# Designing a nanobody against a bacterial methionine aminopeptidase

A histidine on one of the target's loops is the landmark of this site, with a ring that can both form hydrogen bonds and pack against other side chains. The target is a bacterial methionine aminopeptidase, the enzyme that removes the initiating methionine from new proteins, and the binder is a 119-residue nanobody. Every structure and outcome here is a computational prediction, and none comes from an experiment.

Target sequence: MITFKSPSDLAHMRRAGVLVADVLRYLRGLIKPGVDTLSLDRFAEDLIVRGGGRPAFKGYKVPGIRRPFPGTICASINEEVVHGIPSADRILREGDILSVDVGVSVDGWYADAACTYPVGEISDLRRRLLEVTLGGLKAAMGVLREGATVGDVGSAVERVVKGAQMGLVRDYAGHGIGRRLHEAPQIPNYGRPGSGITLKSRMTICVEPMVMTGGEAVRSCDDGWTVVTADGSDAAHFEHTLLVTPDGCEVLTPWED

Starting nanobody: QVQLQESGGGLVQSGGSLRLSCAASRNISEMFSMGWYRQAPGNQRELVASIYKDGFIYYVDSVKGRFTISRDIAENTVYLQMNSLNPEDTAVYYCKGSEDNGVTLKSYWGKGTQVTVSS

Structure prediction before any mutation:
């Protein structure tokens, strides 16, 4: 069922969103050459717990995968699209890009967001990848309002990504969010304008483009979680949790501030 | 990994009916959603109907009242009953499953089944 959030519901979601945003903002200052991804994970968890939240990803189980997700964040380096596992052995290097995804609950209400960060000075191609991926998210936010369709949102992302001649991750989608991390409706990063479910005020959704510099095929790694580009090209991921309003949207995860 | 196999497509005259089936390799009661998409020649693949884990159902306006999505948990199969077919329904129909994989929703697709509606 698609749910509409009351002011009280939104108060909880905003608190979860602020914690998500704080994690992503403070991680920006910590992400530099020589830092391992487990240290980033421990920082994120401490911030969430001290802020009165709970990590949403830690301990998550998927049928067919024996090991629950061990991290508070997903930390995905370069060709890793999503679900990179934080590790002391995963040390950031000059020129890397790091995608961090984090989910938080406060009093049983969820928020979810992601950023891709440069590690030191990055190549022109990697810089463009980050710009295009964020641009896709911003284009989706620009069309979002009461009366927009899921297809309007997805086509806005798709137009930016394909206009930049980059690969779009199609097998993963954004989603509704509220009392559960993932709720109806699905929010694909592609679509036809005017198609799909009509979005209404007081719905809360995640839009999360994932973009690749090369082909669009992905594959799962032997660790059971990490997804990489099949051709070894780079990937980036940006996400907001958004409230639909009559004339636009409100960002619940203001990590850009 | 989820494998999806469609069946039940074919040629039918305008006004006729077809029932599409999608057999899944994993328990569909645990899928976030199951759905049907279609792609006519020269067009993008588009959503037709979806059914979510909690029973929420969506239909695109052009098929409301004519098509019915359903699932049989015991047979691990999703159906699309297609009534009052017209030539504009001609397309390859694809089954899609979405799995909650911890961070995002991961989609799986069947290979498709052709539906052709003659005038």
């Amino acid at each position: 069922m698609i749910t509409f959030k009351s002011p009280s519901d939104l108060a909880h979601m905003r608190r979860a969103g602020v914690l998500v945003a704080d994690v992503l903002r403070y991680l920006r200052g910590l992400i530099k050459p020589g830092v391992d991804t487990l240290s980033l994970d421990r920082f994120a968890e401490d911030l969430i717990v001290r802020g009165g939240g709970r990590p949403a990803f830690k301990g998550y189980k998927v049928p067919g995968i024996r090991r629950p997700f061990p991290g508070t964040i997903c930390a995905s380096i370069n060709e890793e699209v999503v679900h990179g596992i934080p590790s002391a052995d995963r040390i950031l290097r000059e020129g890397d890009i790091l995608s961090v995804d984090v989910g938080v609950s406060v009093d049983g209400w969820y928020a979810d967001a992601a950023c891709t960060y440069p590690v030191g000075e990055i190549s022109d191609l990697r810089r463009r990848l980050l710009e295009v991926t964020l641009g896709g998210l911003k284009a989706a936010m620009g069309v979002l309002r009461e009366g927009a369709t899921v297809g309007d949102v997805g086509s806005a992302v798709e137009r930016v990504v394909k206009g930049a001649q980059m690969g779009l991750v199609r097998d993963y989608a954004g989603h509704g969010i509220g009392r559960r991390l993932h709720e109806a409706p699905q929010i694909p990063n592609y679509g036809r304008p005017g198609s799909g479910i009509t979005l209404k005020s007081r719905m809360t959704i995640c839009v999360e483009p994932m973009v690749m510099t090369g082909g669009e095929a992905v594959r799962s790694c032997d660790d059971g979680w990490t997804v990489v580009t099949a051709d070894g090209s780079d990937a980036a991921h940006f996400e907001h949790t958004l409230l639909v309003t009559p004339d636009g949207c409100e960002v619940l995860t203001p990590w850009e501030d | 990994q989820v494998q999806l196999q469609e069946s039940g497509g074919g040629l039918v005259q305008s006004g006729g009916s077809l029932r599409l089936s999608c057999a899944a390799s994993r328990n569909i009661s645990e899928m976030f959603s199951m759905g049907w998409y279609r792609q006519a020649p020269g067009n993008q693949r588009e959503l037709v109907a979806s059914i979510y884990k909690d029973g929420f159902i969506y239909y695109v306006d052009s098929v409301k009242g004519r098509f019915t999505i359903s699932r049989d948990i015991a047979e691990n199969t999703v159906y699309l009953q297609m009534n009052s077919l017209n030539p504009e329904d001609t397309a390859v129909y694809y089954c899609k499953g979405s799995e909650d994989n911890g961070v995002t929703l991961k989609s799986y697709w069947g290979k498709g089944t052709q539906v052709t509606v003659s005038s």

Residues are numbered sequentially along each chain, not by an antibody scheme. The landmark is the target's His182, which the binder approaches with CDR1 and CDR3, while CDR2 lies toward the target's N-terminus. Each candidate is made from the parent, the best design so far, and compared with it.

## Candidate 1: Asp100 and Asn101

With proline in place of Asp100 and isoleucine in place of Asn101, both in CDR3, the interface is predicted to bind worse. Asp100 hydrogen-bonds to the target's Tyr60 and His182, whereas proline keeps only the packing on His182. Isoleucine adds contact with the target's Val62 and a backbone hydrogen bond to His83. The lost polar bonds may outweigh those gains, though the two effects cannot be separated.

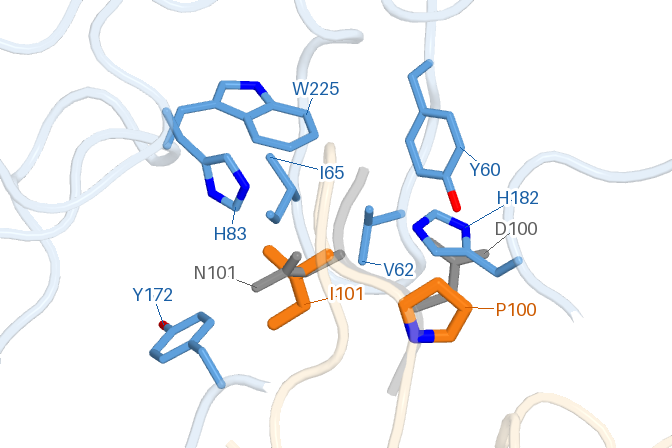
Proline at binder position 100 and isoleucine at 101 near the target's Tyr60, Val62, His83 and His182, with old side chains gray, new ones orange and target residues blue. In every panel, a dashed line is a polar contact in that particular model; the text goes by what most predictions agree on, which may be fewer bonds.

## Candidate 2: Arg26 and Leu105

The variant with glutamine in place of Arg26 and lysine in place of Leu105 is a far weaker predicted binder than the parent. In the parent, Arg26 of CDR1 hydrogen-bonds to the backbone of the target's Pro63, and Leu105 of CDR3 nestles against the target's His175, His182 and Gln186. The variant finds no reliable placement. Burying lysine's charge where leucine sits is one plausible cost.

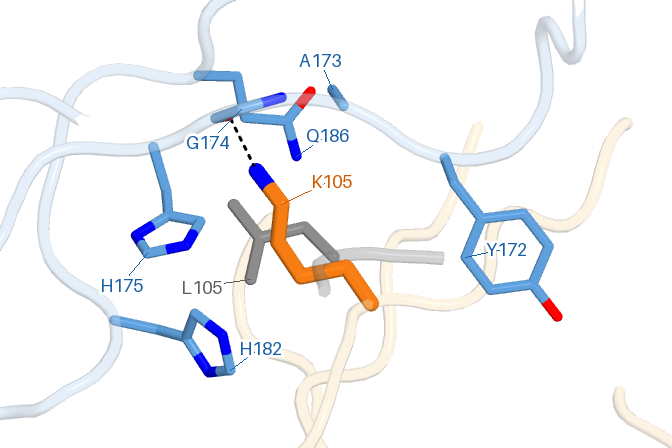
Lysine in place of binder Leu105, with the target's Ala173, His175, His182 and Gln186.

## Candidate 3: Phe32, Phe56 and Ser98

Asparagine in place of Phe32, valine in place of Phe56 and leucine in place of Ser98 together look like a large step backward in predicted binding. In the parent, Phe32 covers the target's His182, Glu183 and Gln186, Phe56 rests on Met1 and Ile2, and Ser98 hydrogen-bonds to Gln186. Two rings and a hydroxyl go at once, and the modelled complex is too uncertain to show which matters.

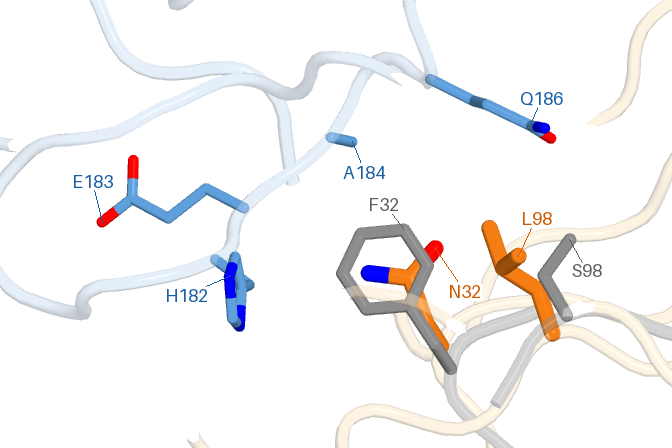
Asparagine at binder position 32 and leucine at 98, with the target's His182, Glu183, Ala184 and Gln186.

## Candidate 4: Tyr52

With threonine in place of Tyr52 in CDR2, predicted affinity falls sharply, and no dependable binding position remains. Tyrosine lies against the target's Ala184 and hydrogen-bonds to the backbone of Gln186. Threonine also carries a hydroxyl, but its short side chain probably cannot span the same distance.

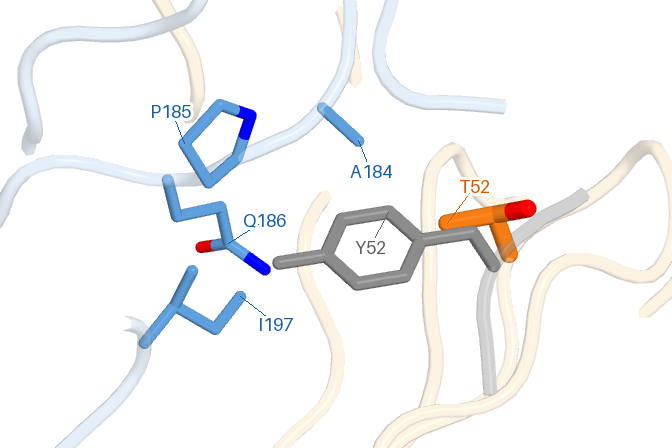
Threonine in place of binder Tyr52, with the target's Ala184, Pro185, Gln186 and Ile197.

## Candidate 5: Leu105

With glutamate in place of Leu105, the interface is predicted to bind far worse, and the binder's placement becomes uncertain. Leucine pairs its backbone with the target's Ala173 and packs among His175, His182 and Gln186. Glutamate could make the same backbone bond, so the side chain is the likely problem: a charge pays heavily to shed its water in a snug space.

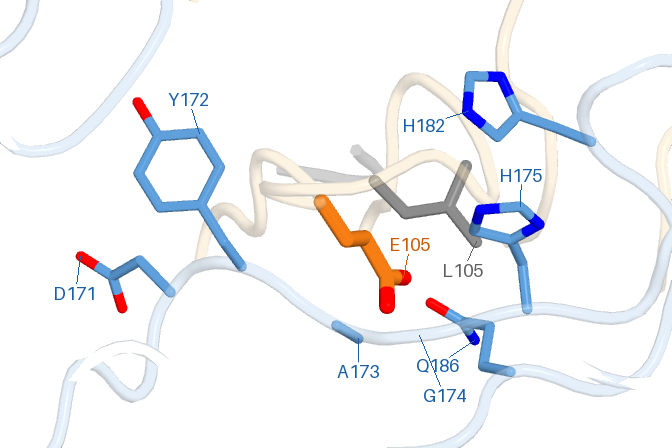
Glutamate in place of binder Leu105, laid onto the parent's pose beside the target's Ala173, His175, His182 and Gln186.

## Candidate 6: Tyr58 and Gly102

The variant with glycine in place of Tyr58 and lysine in place of Gly102 is expected to bind much more weakly than the parent. Tyr58 in CDR2 lies across the target's Gly196 and Ile197 and hydrogen-bonds to the Gly196 backbone, all of which glycine gives up. In CDR3, lysine turns a glancing approach into packing on the target's Phe57 and Tyr60. That contact either fails to compensate or carries a cost of its own.

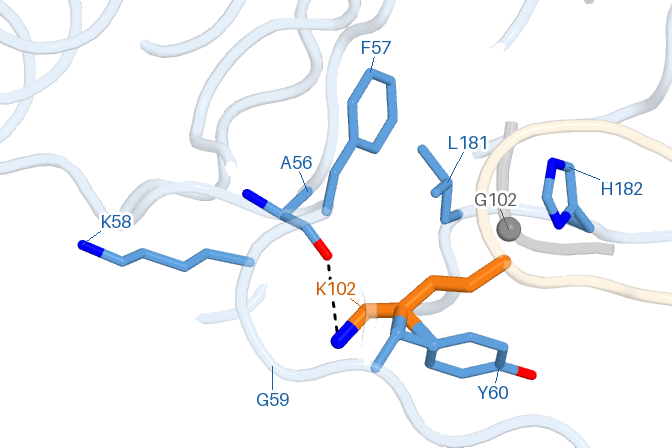
Lysine in place of binder Gly102, with the target's Phe57, Tyr60, Leu181 and His182.

## Candidate 7: Phe32 and Asn101

Leucine in place of both Phe32 and Asn101 looks like a major setback for predicted binding. Leu32 only grazes the target's His182, losing the ring's broad contact, and Leu101 touches the target's Val62 instead of His83. The binder's Leu105 also loses its packing on the target's His175 and His182, suggesting that the disturbance spreads along CDR3.

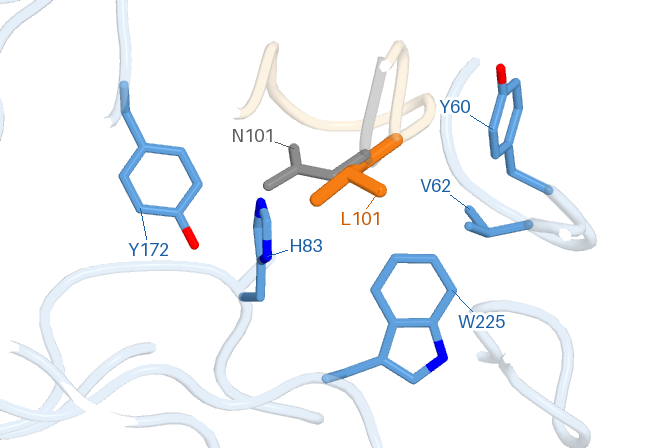
Leucine in place of binder Asn101, with the target's Tyr60, Val62, His83 and Trp225.

## Candidate 8: Asp100

With glutamate in place of Asp100, predicted affinity rises, and this candidate becomes the parent. Glutamate keeps the hydrogen bond and packing with the target's His182 but lets go of Tyr60. The binder's Gly102 takes over from Val103 in making a backbone hydrogen bond to His182, while the backbones of Asn101 and Val103 now bond to the target's His83. The extra methylene seems to let the loop settle better between these histidines.

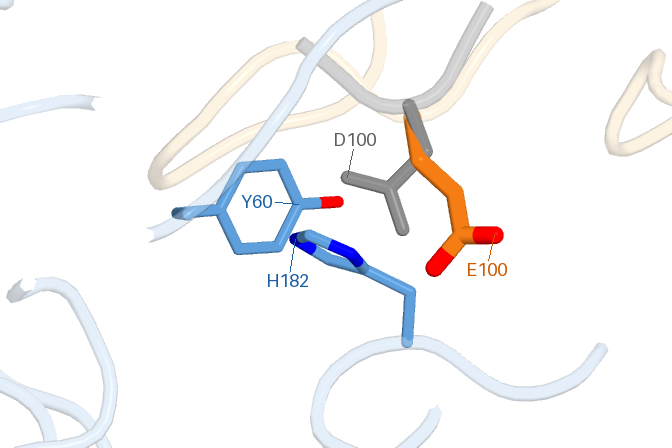
Glutamate in place of binder Asp100, with the target's Tyr60 and His182.

## Candidate 9: Tyr52

With tryptophan in place of Tyr52, the modelled interface binds far worse. The larger ring still meets the target's Ala184 and Pro185 and also reaches Ile197, but the hydrogen bond to the Gln186 backbone disappears. The binder's Arg26 and Phe56 lose contacts too. Together with the threonine result, this suggests that tyrosine supplies both the right shape and a well-placed hydroxyl.

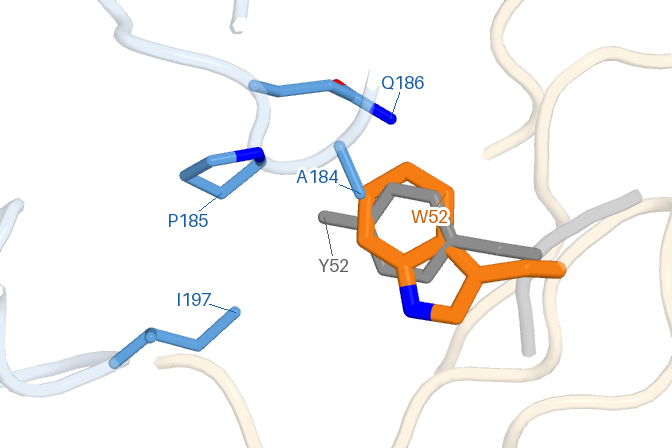
Tryptophan in place of binder Tyr52, with the target's Ala184, Pro185, Gln186 and Ile197.

## Candidate 10: Phe32 and Glu100

The variant with arginine in place of Phe32 and tyrosine in place of Glu100 is a much weaker predicted binder, with no trustworthy pose. Both original residues touch the target's His182. Exchanging a ring for a positive charge and a carboxylate for a bulky ring plausibly disrupts that arrangement, but either substitution could be responsible.

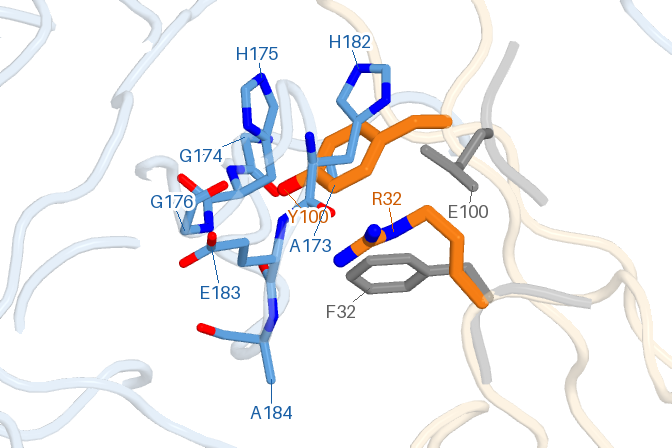
Arginine at binder position 32 and tyrosine at 100, laid onto the parent's pose near the target's His175, His182 and Glu183.

## Candidate 11: Phe32 and Leu105

Serine in place of Phe32 with tyrosine in place of Leu105 looks like a steep decline in computed binding. The parent packs both positions against the target's His182 and Gln186, while the variant cannot be placed with confidence. Serine may leave a gap, and tyrosine may overfill the space that leucine occupies.

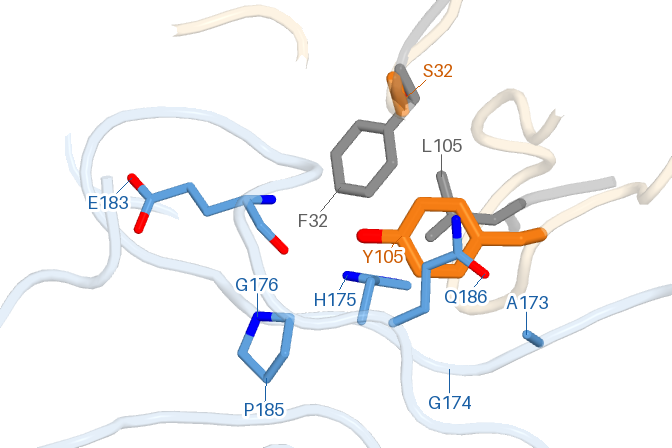
Serine at binder position 32 and tyrosine at 105, laid onto the parent's pose near the target's His175, Glu183 and Gln186.

## Candidate 12: Ser33 and Ser107

With proline in place of Ser33 and asparagine in place of Ser107, predicted affinity drops greatly and no convincing complex forms. In the parent, Ser33 hydrogen-bonds to the target's Gln186, and Ser107 rests on the target's Asp171, backbone paired to backbone. Proline cannot donate a hydrogen bond and asparagine needs more room, so either might upset the fit.

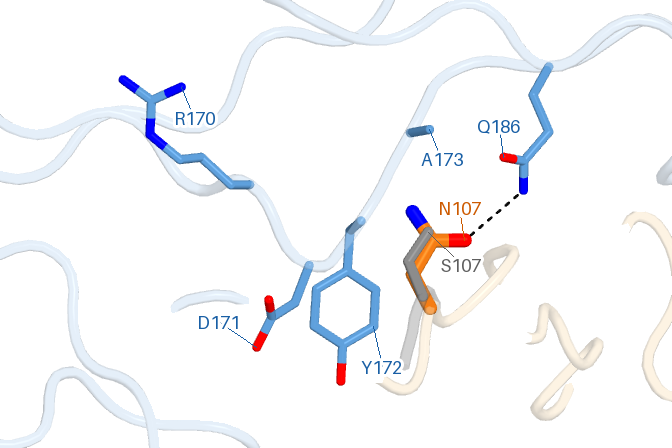
Asparagine in place of binder Ser107, with the target's Arg170, Asp171, Tyr172 and Gln186.

## Candidate 13: Tyr52 and Asn101

With valine in place of Tyr52 and leucine in place of Asn101, the interface is predicted to bind worse. Valine loses the hydrogen bond to the target's Gln186 and only brushes Met1 and Ala184. Leucine keeps the backbone bond to the target's His83 and adds packing on Val62, His83 and Tyr172. That packing may explain why the decline is milder than with the other replacements of Tyr52.

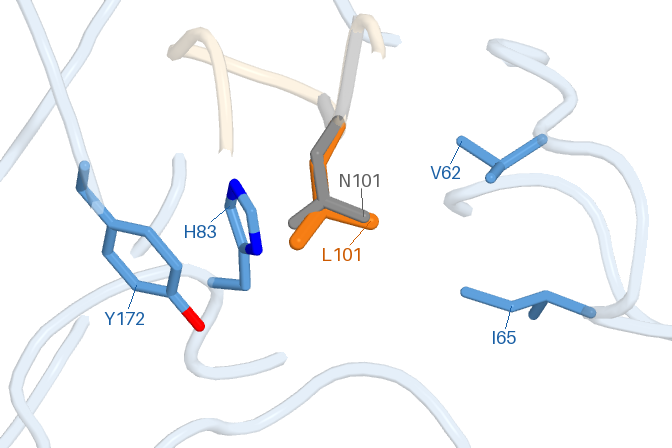
Leucine in place of binder Asn101, with the target's Val62, Ile65, His83 and Tyr172.

## Candidate 14: Asp54 and Lys96

The variant with glutamate in place of Asp54 and tyrosine in place of Lys96 is a stronger predicted binder and becomes the parent. Asp54 hydrogen-bonds to the backbone of the target's Met1, and Lys96 to the target's Gln186, yet both replacements make only faint contact. Elsewhere, the binder's Ser107 gains a hydrogen bond to Gln186 and Tyr52 reaches the target's Ile197. The benefit may be indirect, as the contacts do not clearly explain it.

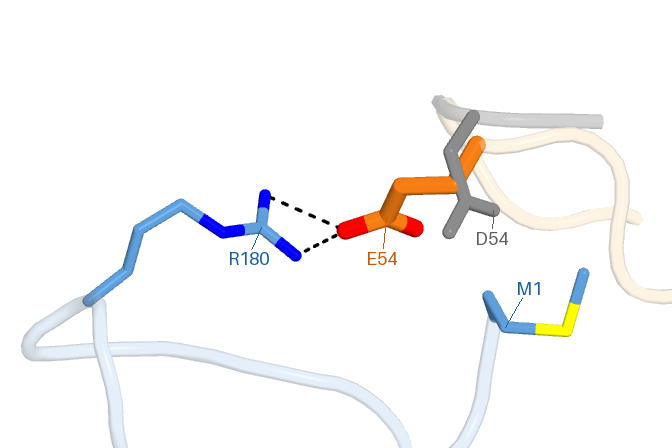
Glutamate in place of binder Asp54, with the target's Met1 and Arg180.

## Candidate 15: Lys53, Phe56 and Thr104

Arginine in place of Lys53, isoleucine in place of Phe56 and histidine in place of Thr104 look like a wash in predicted binding, so the parent stays. Unlike lysine, Arg53 bonds to the backbone of the target's His182, but it sits near the like charge of Arg180. Ile56 keeps the target's Ile2 and trades Ile197 for Met1. His104 reaches well beyond threonine, packing on the target's His83, Met210 and His237 and hydrogen-bonding to Asp101 and Glu208. The binder's Gly102 and Val103 meanwhile lose contacts, so gains and losses may cancel.

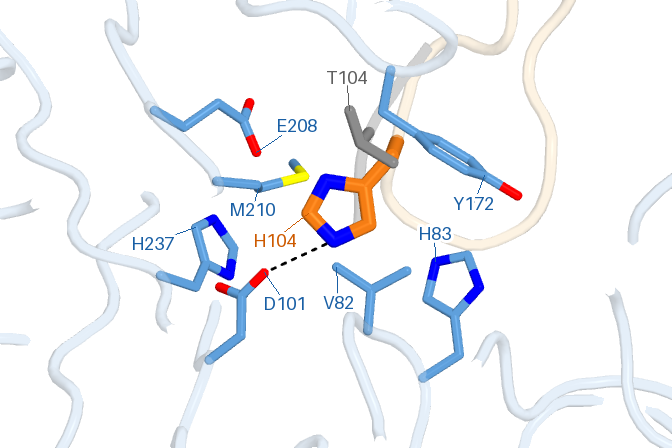
Histidine in place of binder Thr104, with the target's His83, Asp101, Glu208, Met210 and His237.

## Candidate 16: Phe56, Asn101 and Val103

With isoleucine in place of Phe56, phenylalanine in place of Asn101 and proline in place of Val103, predicted affinity increases, and all three pass into the new parent. Ile56 again rests on the target's Met1 and Ile2. Phe101 exchanges a backbone bond to the target's His83 for packing among Val62, Ile65, His83 and Trp225, a largely nonpolar patch that should suit a ring. Pro103 keeps valine's packing on the target's Phe57 and His83, adds Cys74, and shifts its backbone bonding from His83 to His175 and His182. Proline may also stiffen the loop, though no substitution here can be credited alone.

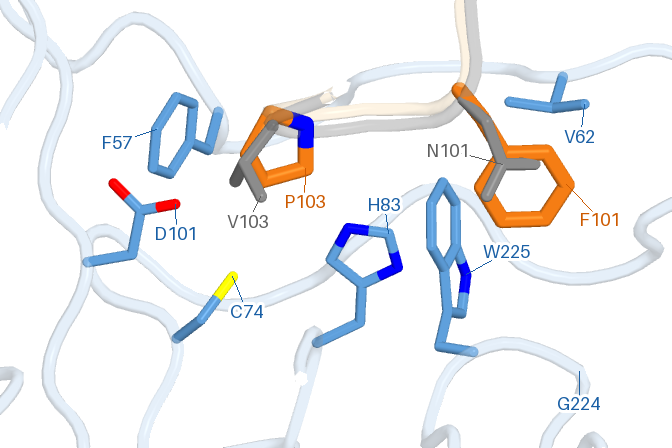
Phenylalanine at binder position 101 and proline at 103, with the target's Phe57, Val62, Cys74, His83 and Trp225.

## Candidate 17: Phe32, Glu54 and Lys106

With tryptophan in place of Phe32, aspartate in place of Glu54 and leucine in place of Lys106, the interface is expected to bind worse. Trp32 keeps most of phenylalanine's contacts but loses the target's Gln186. Asp54 regains its bond to the target's Met1 backbone, and Leu106 packs on Asp171 as well as Tyr172. The binder's Tyr52, however, loses its Gln186 hydrogen bond and its packing on the target's Pro185 and Ile197, which may outweigh those gains.

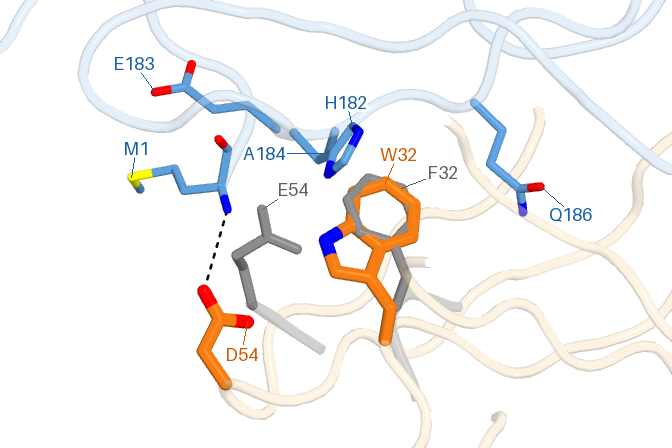
Tryptophan at binder position 32 and aspartate at 54, with the target's Met1, His182, Glu183, Ala184 and Gln186.

## The final design and what the target wants

Candidate 16 is the best design overall, with a confidently modelled interface and far better predicted binding than the start. It carries Glu54, Ile56, Tyr96, Glu100, Phe101 and Pro103.

Final nanobody: QVQLQESGGGLVQSGGSLRLSCAASRNISEMFSMGWYRQAPGNQRELVASIYKEGIIYYVDSVKGRFTISRDIAENTVYLQMNSLNPEDTAVYYCYGSEEFGPTLKSYWGKGTQVTVSS

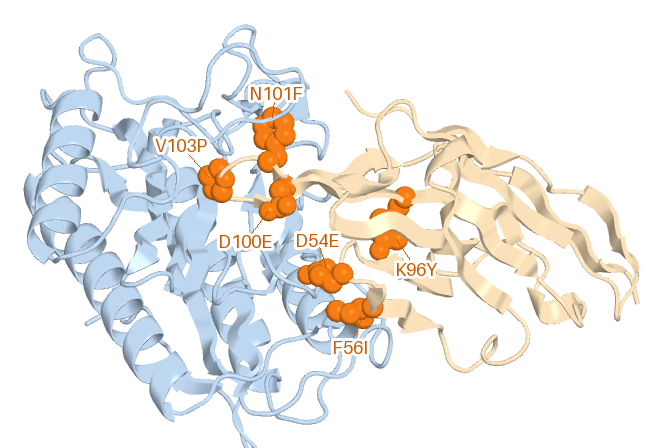
The whole final complex, with the target pale blue, the binder pale orange and side chains that differ from the start as orange spheres.

The predictions favor a binder that closely surrounds the target's His182 and Gln186. The clearest preferences, each supported by a single substitution, are tyrosine at binder position 52 to reach the Gln186 backbone, glutamate over aspartate at 100 to engage His182, and leucine over glutamate at 105 to pack beside His175.

Evidence from combined substitutions is less certain. It favors keeping the binder's Phe32 against the target's His182, Tyr58 over Gly196 and Ile197, and the small serines at 33 and 107 that bond to Gln186. In CDR3, it favors phenylalanine at 101 for the patch around the target's Val62 and Trp225, followed by Gly102 and Pro103, whose backbones bond to His182. Position 56 accepts isoleucine against the target's N-terminus.

The changes to avoid are a charge or a bulky ring at 105, a smaller or larger residue at 52, and probably the loss of the ring at 32 or the carboxylate at 100. In these predictions, a new contact is seldom worth displacing the ones already made around the target's His182 and Gln186.